Mutating a minibinder against a Bacteroidota DUF493 protein

The target was a DUF493 domain-containing protein from Bacteroidota, possibly just one domain of the full protein. The site lay across its beta strands and neighbouring loops, a surface that mixes hydrophobic, small polar and charged side chains.

Target sequence: MKQDFEGLRKKLYKISFPDLYLFKFIVKSDVKKIAQIEALFNSDNAQIRLTESSKGTFVSISVKEIMLSSDEIINIYIQSSKIEGVIAL

Starting binder, 66 residues: QSLREQIEEKVEELPKDLQKEAEEILKEGDSDKRLSRLINFAFKYSDYKEKIFEIIDLLMELEAQN

Modelled complex:
């Protein structure tokens, strides 16, 4: 399903780079999908926090990473959109 | 400031009609249903998506303490 990233791009015009950007994802708890999200980021520099829902059905993934451009941010959203069942907030 | 108070403050930052909807969702007793409804709420009102996700993050953190 096609996603429209033009609204995101307009919001990113306000950012001066480099910027410590916060990404947030919600996914149904699935070790494979969590690993796919984590692989989008540099594990040495990314600050990743996982929070499970109380029943463990969902996982919230928060990632802070220094981004050098809006194109890098948009690429992360594009790559995450290819992972079925992952919701980028 | 407690997580519950932080959630209440974030809800109050929303427009009044959205506050009423958020408060109704937060009364949902089933935590999985509540989360699903909050996610749908965030996409329905995309201008407030970041604020609603802050509520989601705080709620999940509160629930993880139990």
């Amino acid at each position: 399903m096609k996603q429209d990233f033009e609204g995101l791009r307009k919001k990113l015009y306000k950012i001066s780079f480099p910027d410590l950007y916060l990404f947030k994802f919600i996914v149904k708890s699935d070790v494979k999908k969590i690993a796919q999200i984590e692989a989008l980021f540099n594990s040495d520099n990314a600050q990743i926090r996982l929070t499970e829902s109380s029943k463990g059905t969902f996982v919230s993934i928060s990632v802070k990473e220094i981004m050098l451009s809006s194109d890098e941010i948009i690429n992360i959203y594009i790559q995450s959109s290819k992972i079925e069942g992952v919701i980028a907030l | 400031q407690s997580l519950r108070e932080q959630i209440e403050e974030k809800v109050e930052e929303l427009p009044k009609d959205l506050q009423k909807e958020a408060e109704e969702i937060l009364k949902e007793g089933d935590s999985d249903k509540r989360l699903s409804r909050l996610i749908n709420f965030a996409f329905k009102y995309s201008d407030y998506k970041e604020k609603i996700f802050e509520i989601i993050d705080l709620l999940m953190e509160l629930e993880a303490q139990n």

Nothing here was measured: every structure and every effect on binding was predicted.

The starting binder worked mainly through its third and fourth helices. From helix 3, L35 rested on target F58, I39 and F43 met target I87, and S31 and D32 hydrogen-bonded to the target loop running from S53 to T57. Helix 4 supplied F53 and M60 for packing, and D57 and E61 for salt bridges. Each variant was made from the current lead, which at first was this design.

Variant 1. Y45W enlarged an aromatic residue in a binder loop that had no steady contact with the target. Given Y45W, the variant was expected to roughly equal the current lead in binding. It could not be placed on the target with confidence, but a neutral result seemed reasonable for a position outside the interface. The mutation was not kept.

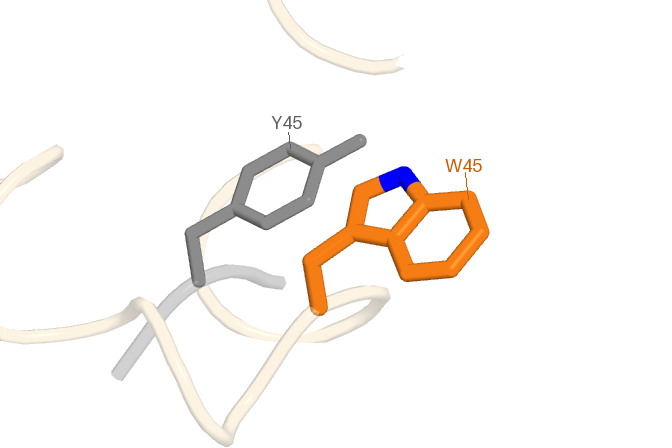
Y45W, with no target residue near enough to draw; close-ups show the old side chain in gray, the new one in orange and target residues in blue. These views use one predicted model apiece and draw its polar contacts as dashes; the description keeps to bonds found in a majority of the models.

Variant 2. F53N put a small amide in place of a helix 4 ring that leaned on target L89. Against the current lead, the F53N variant about tied on predicted affinity. Its pose was uncertain, so the asparagine's contacts were unknown. The ring may have contributed little in the starting design, but with no gain from replacing it, F53 stayed.

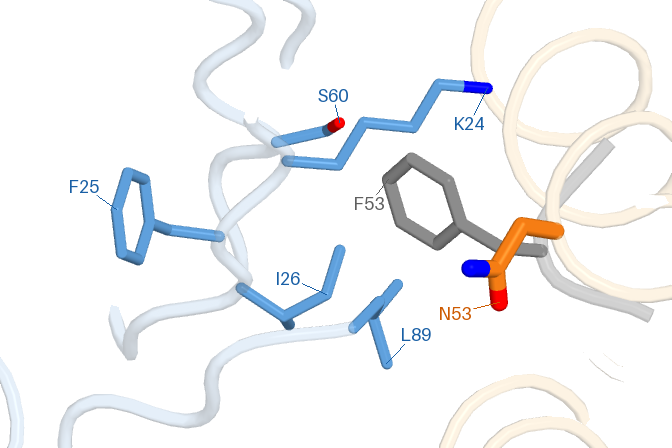
F53N with target K24, F25, I26, S60 and L89.

Variant 3. M60N shortened a helix 4 side chain that lay across target I26, S53, V59 and S60. With M60N, the binder was predicted to bind less avidly. No reliable pose emerged, though a short, polar asparagine would plausibly fail to cover the surface that methionine had reached. M60 was retained.

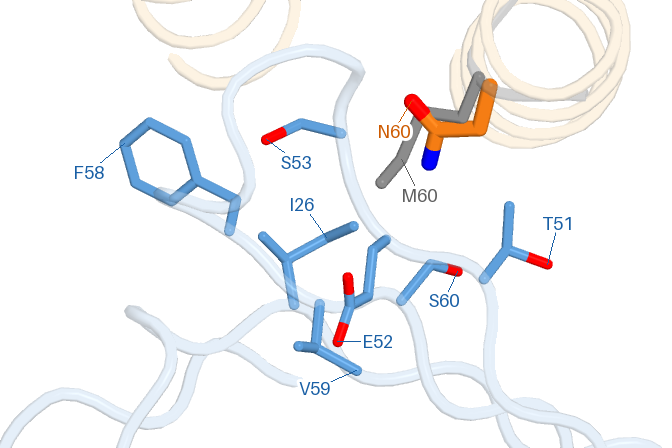
M60N laid onto the earlier pose, near target I26, S53, F58, V59 and S60.

Variant 4. D57F replaced the helix 4 aspartate that formed a salt bridge with target K24. On evaluation, this binder was computed to bind more strongly than the current lead. F57 settled against target K24, I26, S60 and L89. Elsewhere, binder D32 gained a hydrogen bond to the backbone of target K55 and binder I39 reached target F58, while binder F43 left target I87. Lysine has a long hydrocarbon stem, and covering it along with the nearby hydrophobic residues was probably worth more than the charge pair. D57F was carried forward.

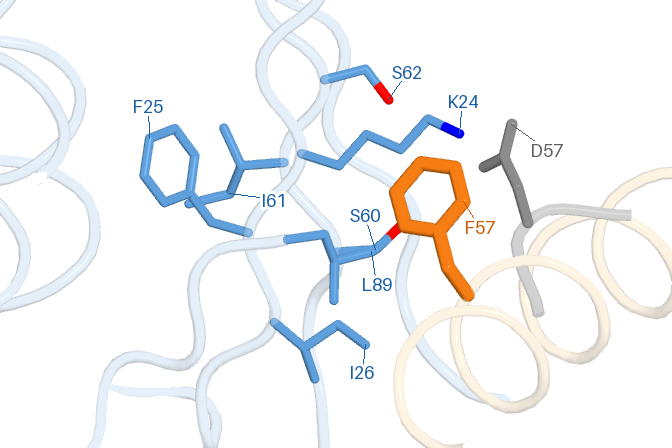
D57F among target K24, I26, S60 and L89.

Variant 5. L35Q introduced an amide on helix 3, where leucine had rested against target F58. Our model estimated that L35Q diminished binding. The glutamine could not be located reliably. A likely explanation was that an amide gives up favorable contacts with water when pressed against a phenyl ring, a cost leucine avoids. The lead was unchanged.

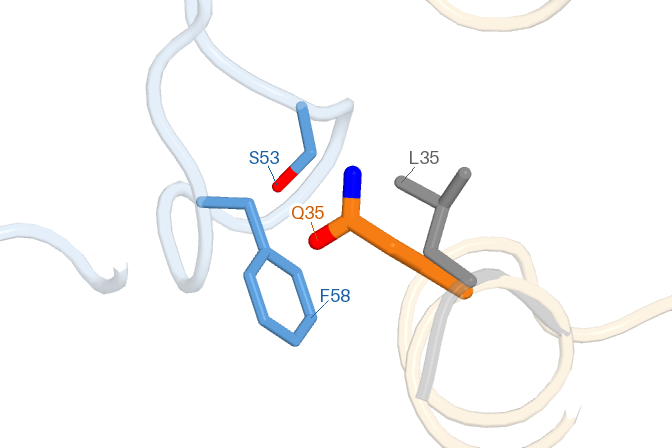
L35Q superimposed on the earlier pose, with target S53 and F58.

Variant 6. L35R swapped the same leucine beside target F58 for a long, positively charged residue. By the prediction, L35R left the binder holding the target far less tightly, and it was dropped. There was no trustworthy pose to inspect. Arginine can stack on aromatic rings, but here its length and the cost of burying its charge presumably outweighed any such benefit.

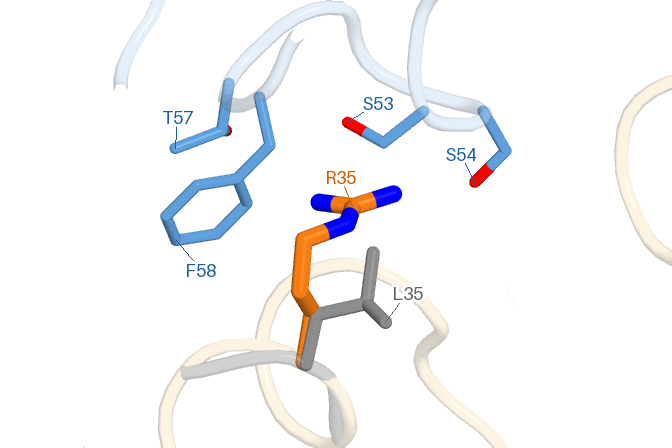
L35R laid onto the earlier pose, with target S53, S54, T57 and F58.

Variant 7. E61Q removed the charge from the helix 4 glutamate that paired with target R49. Given E61Q, the variant was expected to surpass the current lead in binding. Q61 hydrogen-bonded to target T51 and S60, and binder F53 picked up target I26. Binder D30 lost its salt bridge to target K55, and binder D32 lost hydrogen bonds to target S53 and the T57 backbone. An amide can both donate and accept hydrogen bonds, which may have suited the threonine and serine better than a carboxylate did. E61Q joined D57F in the lead.

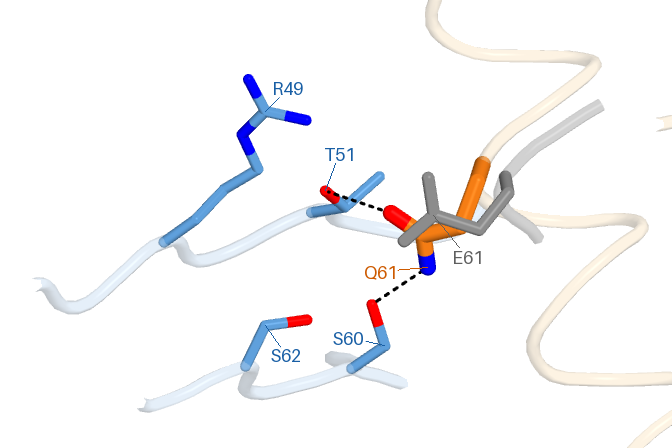
E61Q with target R49, T51, S60 and S62.

Variant 8. D32N neutralized the helix 3 aspartate that hydrogen-bonded to target S54 and the K55 backbone while also lying against K55. Against the current lead, the D32N variant lost heavily on predicted affinity and was discarded. Its placement was unresolved. Since the two side chains are nearly the same size, the loop probably favored a charged group with two accepting oxygens, particularly next to a lysine.

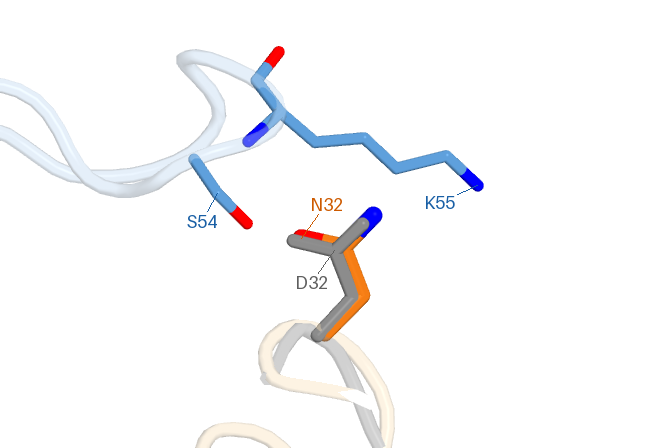
D32N superimposed on the earlier pose, beside target S54 and K55.

Variant 9. L35S cut the leucine that touched target F58 down to a small hydroxyl-bearing side chain. With L35S, the binder was expected to bind far less avidly, so the lead stood. No dependable contacts could be read. Serine probably offered too little nonpolar surface to the ring, in keeping with the other polar replacements at this position.

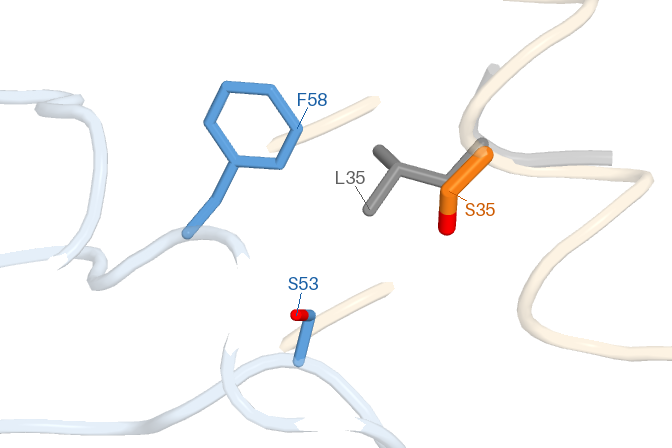
L35S with target S53 and F58.

Variant 10. Q61M exchanged the amide that hydrogen-bonded to target T51 and S60 for a thioether of similar length. Once evaluated, this binder was predicted to bind much more weakly than the current lead. The modelled complex was too uncertain to interpret, but the result suggested that glutamine's polar tip mattered more than its reach. Q61 stayed.

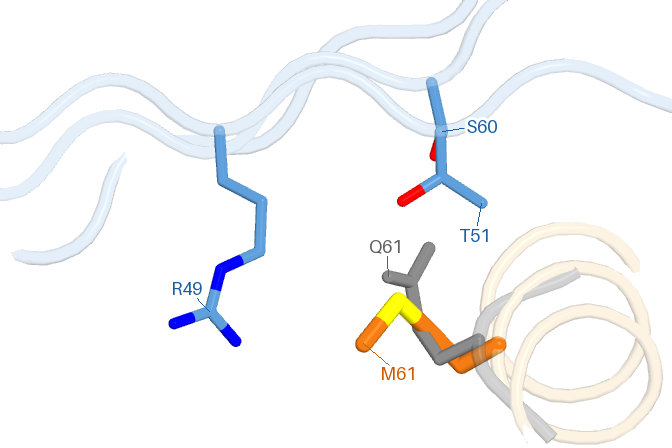
Q61M near target R49, T51 and S60.

Variant 11. F53V put a small, branched residue in place of the helix 4 ring, which by then touched target I26 and I87. Our model estimated that F53V sharply diminished binding, and it was not adopted. The variant had no well-defined pose. Because F53N had been neutral earlier, loss of the ring was not a sufficient explanation. The ring may have mattered more in this lead, or valine's poor helix propensity may have added a cost.

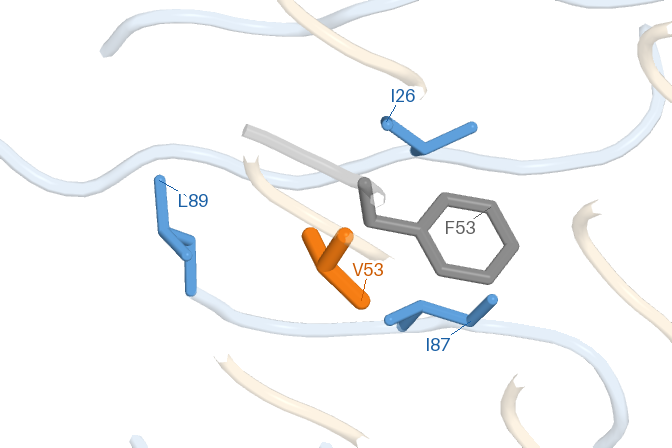
F53V with target I26, I87 and L89.

Variant 12. Q61L placed a branched hydrocarbon where glutamine had bonded to target T51 and S60. In the prediction, Q61L left the binder gripping the target much less tightly. L61 only grazed those two residues, so it apparently gave up the hydrogen bonds without gaining useful packing in return. The lead kept its glutamine.

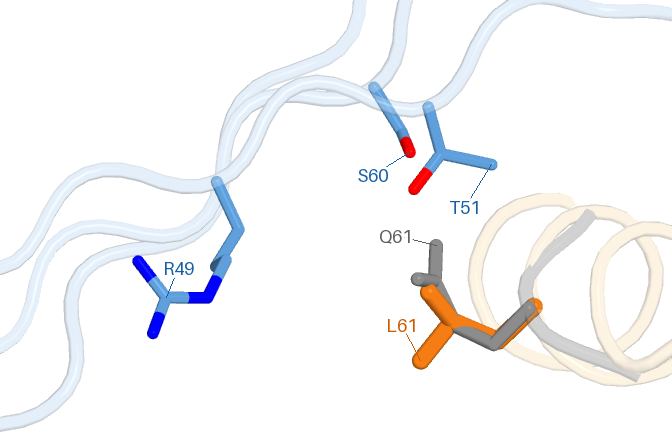
Q61L beside target R49, T51 and S60.

Variant 13. F57M substituted a flexible hydrophobic chain for the ring seated on target K24, I26, S60 and L89. Given F57M, the variant was expected to fall far short of the current lead in binding. Methionine's contacts could not be assigned with confidence. Hydrophobicity alone seemed insufficient, perhaps because this patch needed the broad, rigid face of a ring. F57 remained.

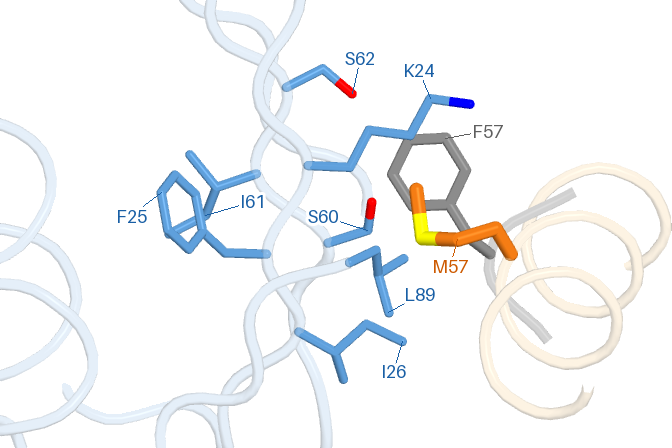
F57M among target K24, I26, S60 and L89.

Variant 14. Q61F brought an aromatic ring to the helix 4 position that hydrogen-bonded with target T51 and S60. Against the current lead, the Q61F variant lost by a wide margin on computed affinity and was set aside. It yielded no reliable pose. Like methionine and leucine, phenylalanine could not reproduce the amide's hydrogen bonds, which was the simplest reading of all three results.

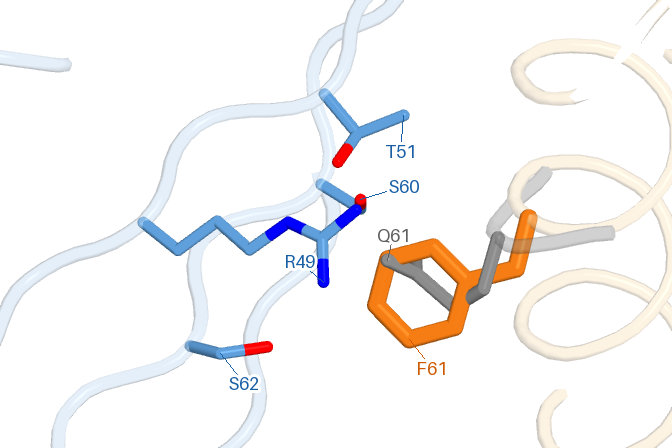
Q61F with target R49, T51, S60 and S62.

Variant 15. M60Y replaced the methionine then lying on target S53, F58, V59 and S60 with a bulky phenol. With M60Y, the binder was modelled as binding far less avidly, so M60 stayed. How the variant sat was unclear. Taken with M60N, the result suggested a need for a long, nonpolar side chain able to bend to the surface, with asparagine too short and polar, and tyrosine too large and stiff.

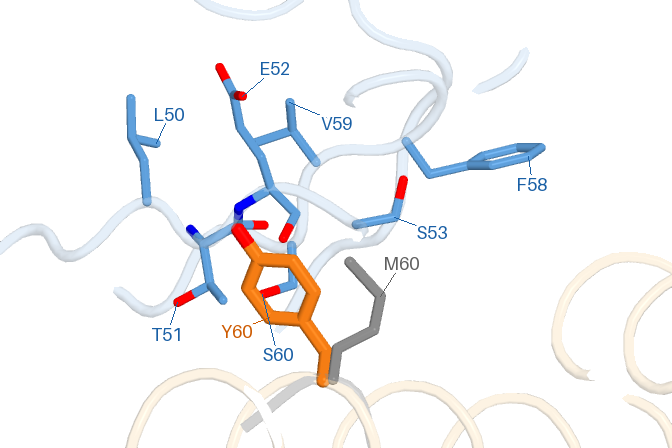
M60Y laid onto the earlier pose, near target T51, S53, F58, V59 and S60.

Variant 16. L35I changed the leucine against target F58 to its isomer, moving the branch closer to the backbone. On evaluation, this binder was predicted to bind far more strongly than the current lead. I35 still rested on F58. Binder D30 regained its salt bridge with target K55, and binder D32 bonded to target S53 and the S54 backbone in place of its earlier S54 bond. Binder F53 lost target I26. Isoleucine may have preserved the nonpolar contact while seating helix 3 better against the loop, although its own contacts did not explain so large a gain. L35I was carried forward.

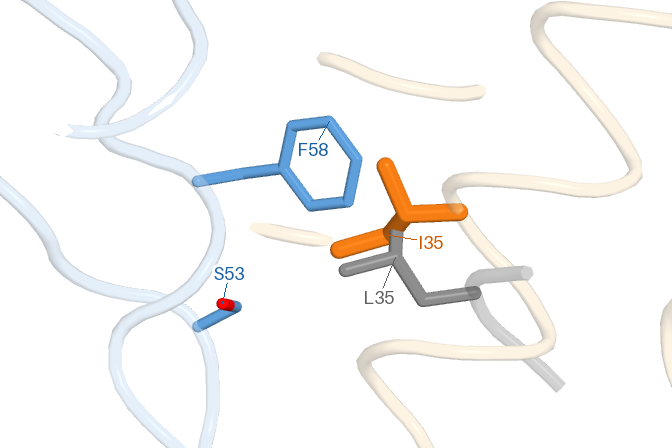
L35I beside target S53 and F58.

Variant 17. F57Q put an amide in place of the ring covering target K24, I26, S60 and L89. Our model estimated that F57Q greatly diminished binding. Q57 hydrogen-bonded to target S60 and S62, and binder F43, F53 and E63 gained contacts with target I87, I26 and S54, respectively. However, binder D32 lost its bonds to the backbone of target S54, K55 and G56. The new contacts apparently could not repay the loss of both the ring's packing and that hold on the loop. F57 was kept.

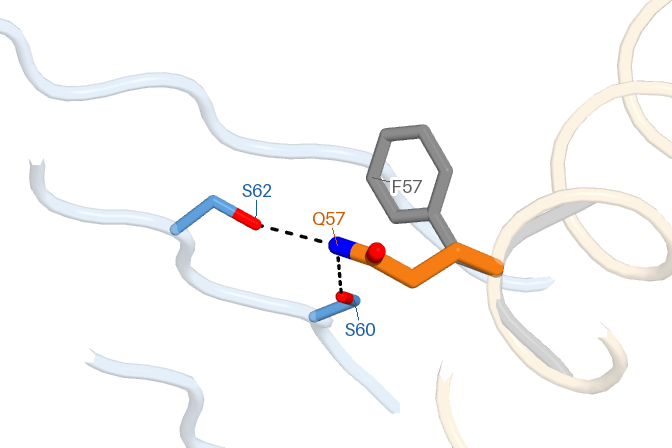
F57Q with the old binder laid onto the new pose, beside target S60 and S62.

Variant 18. F53Y added a hydroxyl to the ring that now lay against target I87 and L89. As modelled, F53Y left the binder holding the target about as tightly as before. Y53 kept both contacts, while binder D32 lost its bond to the target G56 backbone. The shared ring probably did the same job in either residue, and the lead did not change.

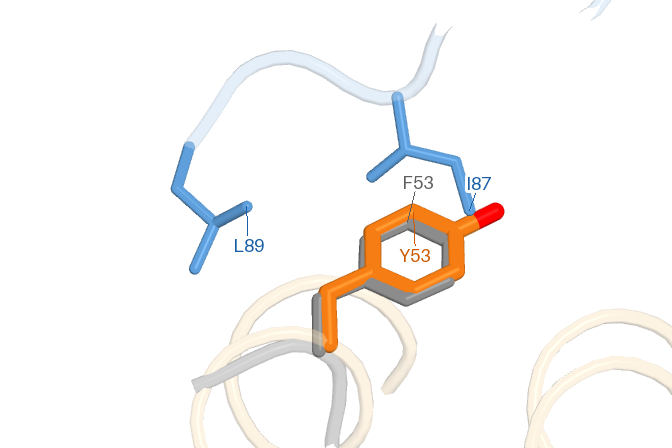
F53Y with target I87 and L89.

Variant 19. D30Y replaced the aspartate in a binder loop that formed a salt bridge with target K55. Given D30Y, the variant was expected to fall short of the current lead in binding. Y30 found no lasting contact with the target, so the loss probably reflected a charge pair removed with nothing to replace it. D30 was retained.

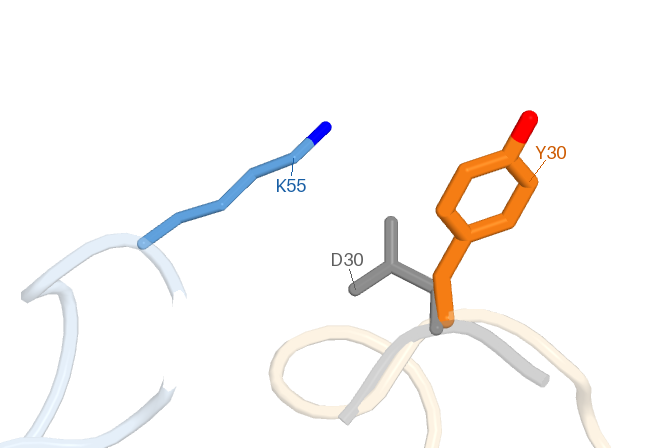
D30Y beside target K55.

The best design overall was variant 16, carrying L35I/D57F/E61Q, and it was predicted to bind far better than the starting binder, with a confidently modelled interface.

Final sequence: QSLREQIEEKVEELPKDLQKEAEEILKEGDSDKRISRLINFAFKYSDYKEKIFEIIFLLMQLEAQN

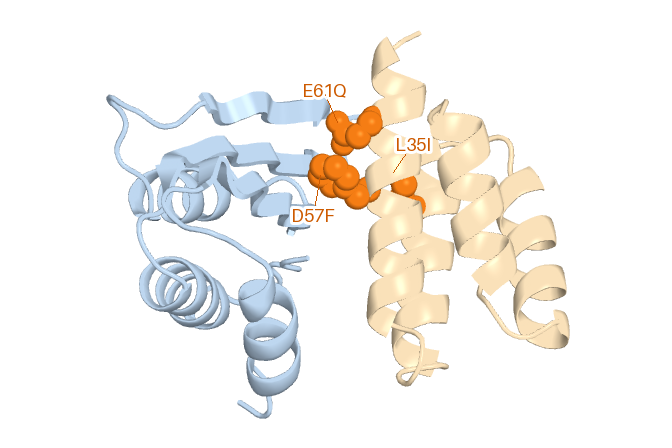
The whole final complex, with the target in pale blue, the binder in pale orange and the side chains changed by L35I/D57F/E61Q as orange spheres.

On binder helix 4, the predictions favored phenylalanine at 57 over target K24, I26, S60 and L89, flexible methionine at 60, and glutamine at 61 within hydrogen-bonding reach of target S60. Either phenylalanine or tyrosine served at 53, against target I87 and L89. On helix 3, they favored isoleucine at 35 against target F58 and aspartate at 32 to hold the target's S53 to T57 loop, supported by a salt bridge from nearby binder D30 to target K55. Binder S36, I39, E54 and I56 also touched the target in the final design, but were never varied.

The predictions argued against polar or charged residues at binder position 35, hydrophobic ones at 61, valine at 53, a short amide or bulky ring at 60, and giving up the ring at 57 or the acids at 30 and 32. Salt bridges had to be judged individually, since those from 57 and 61 were worth trading away. Overall, the predictions favored acidic side chains at the target's loop, well-fitted nonpolar ones across its strands, and a neutral amide beside its serine and threonine.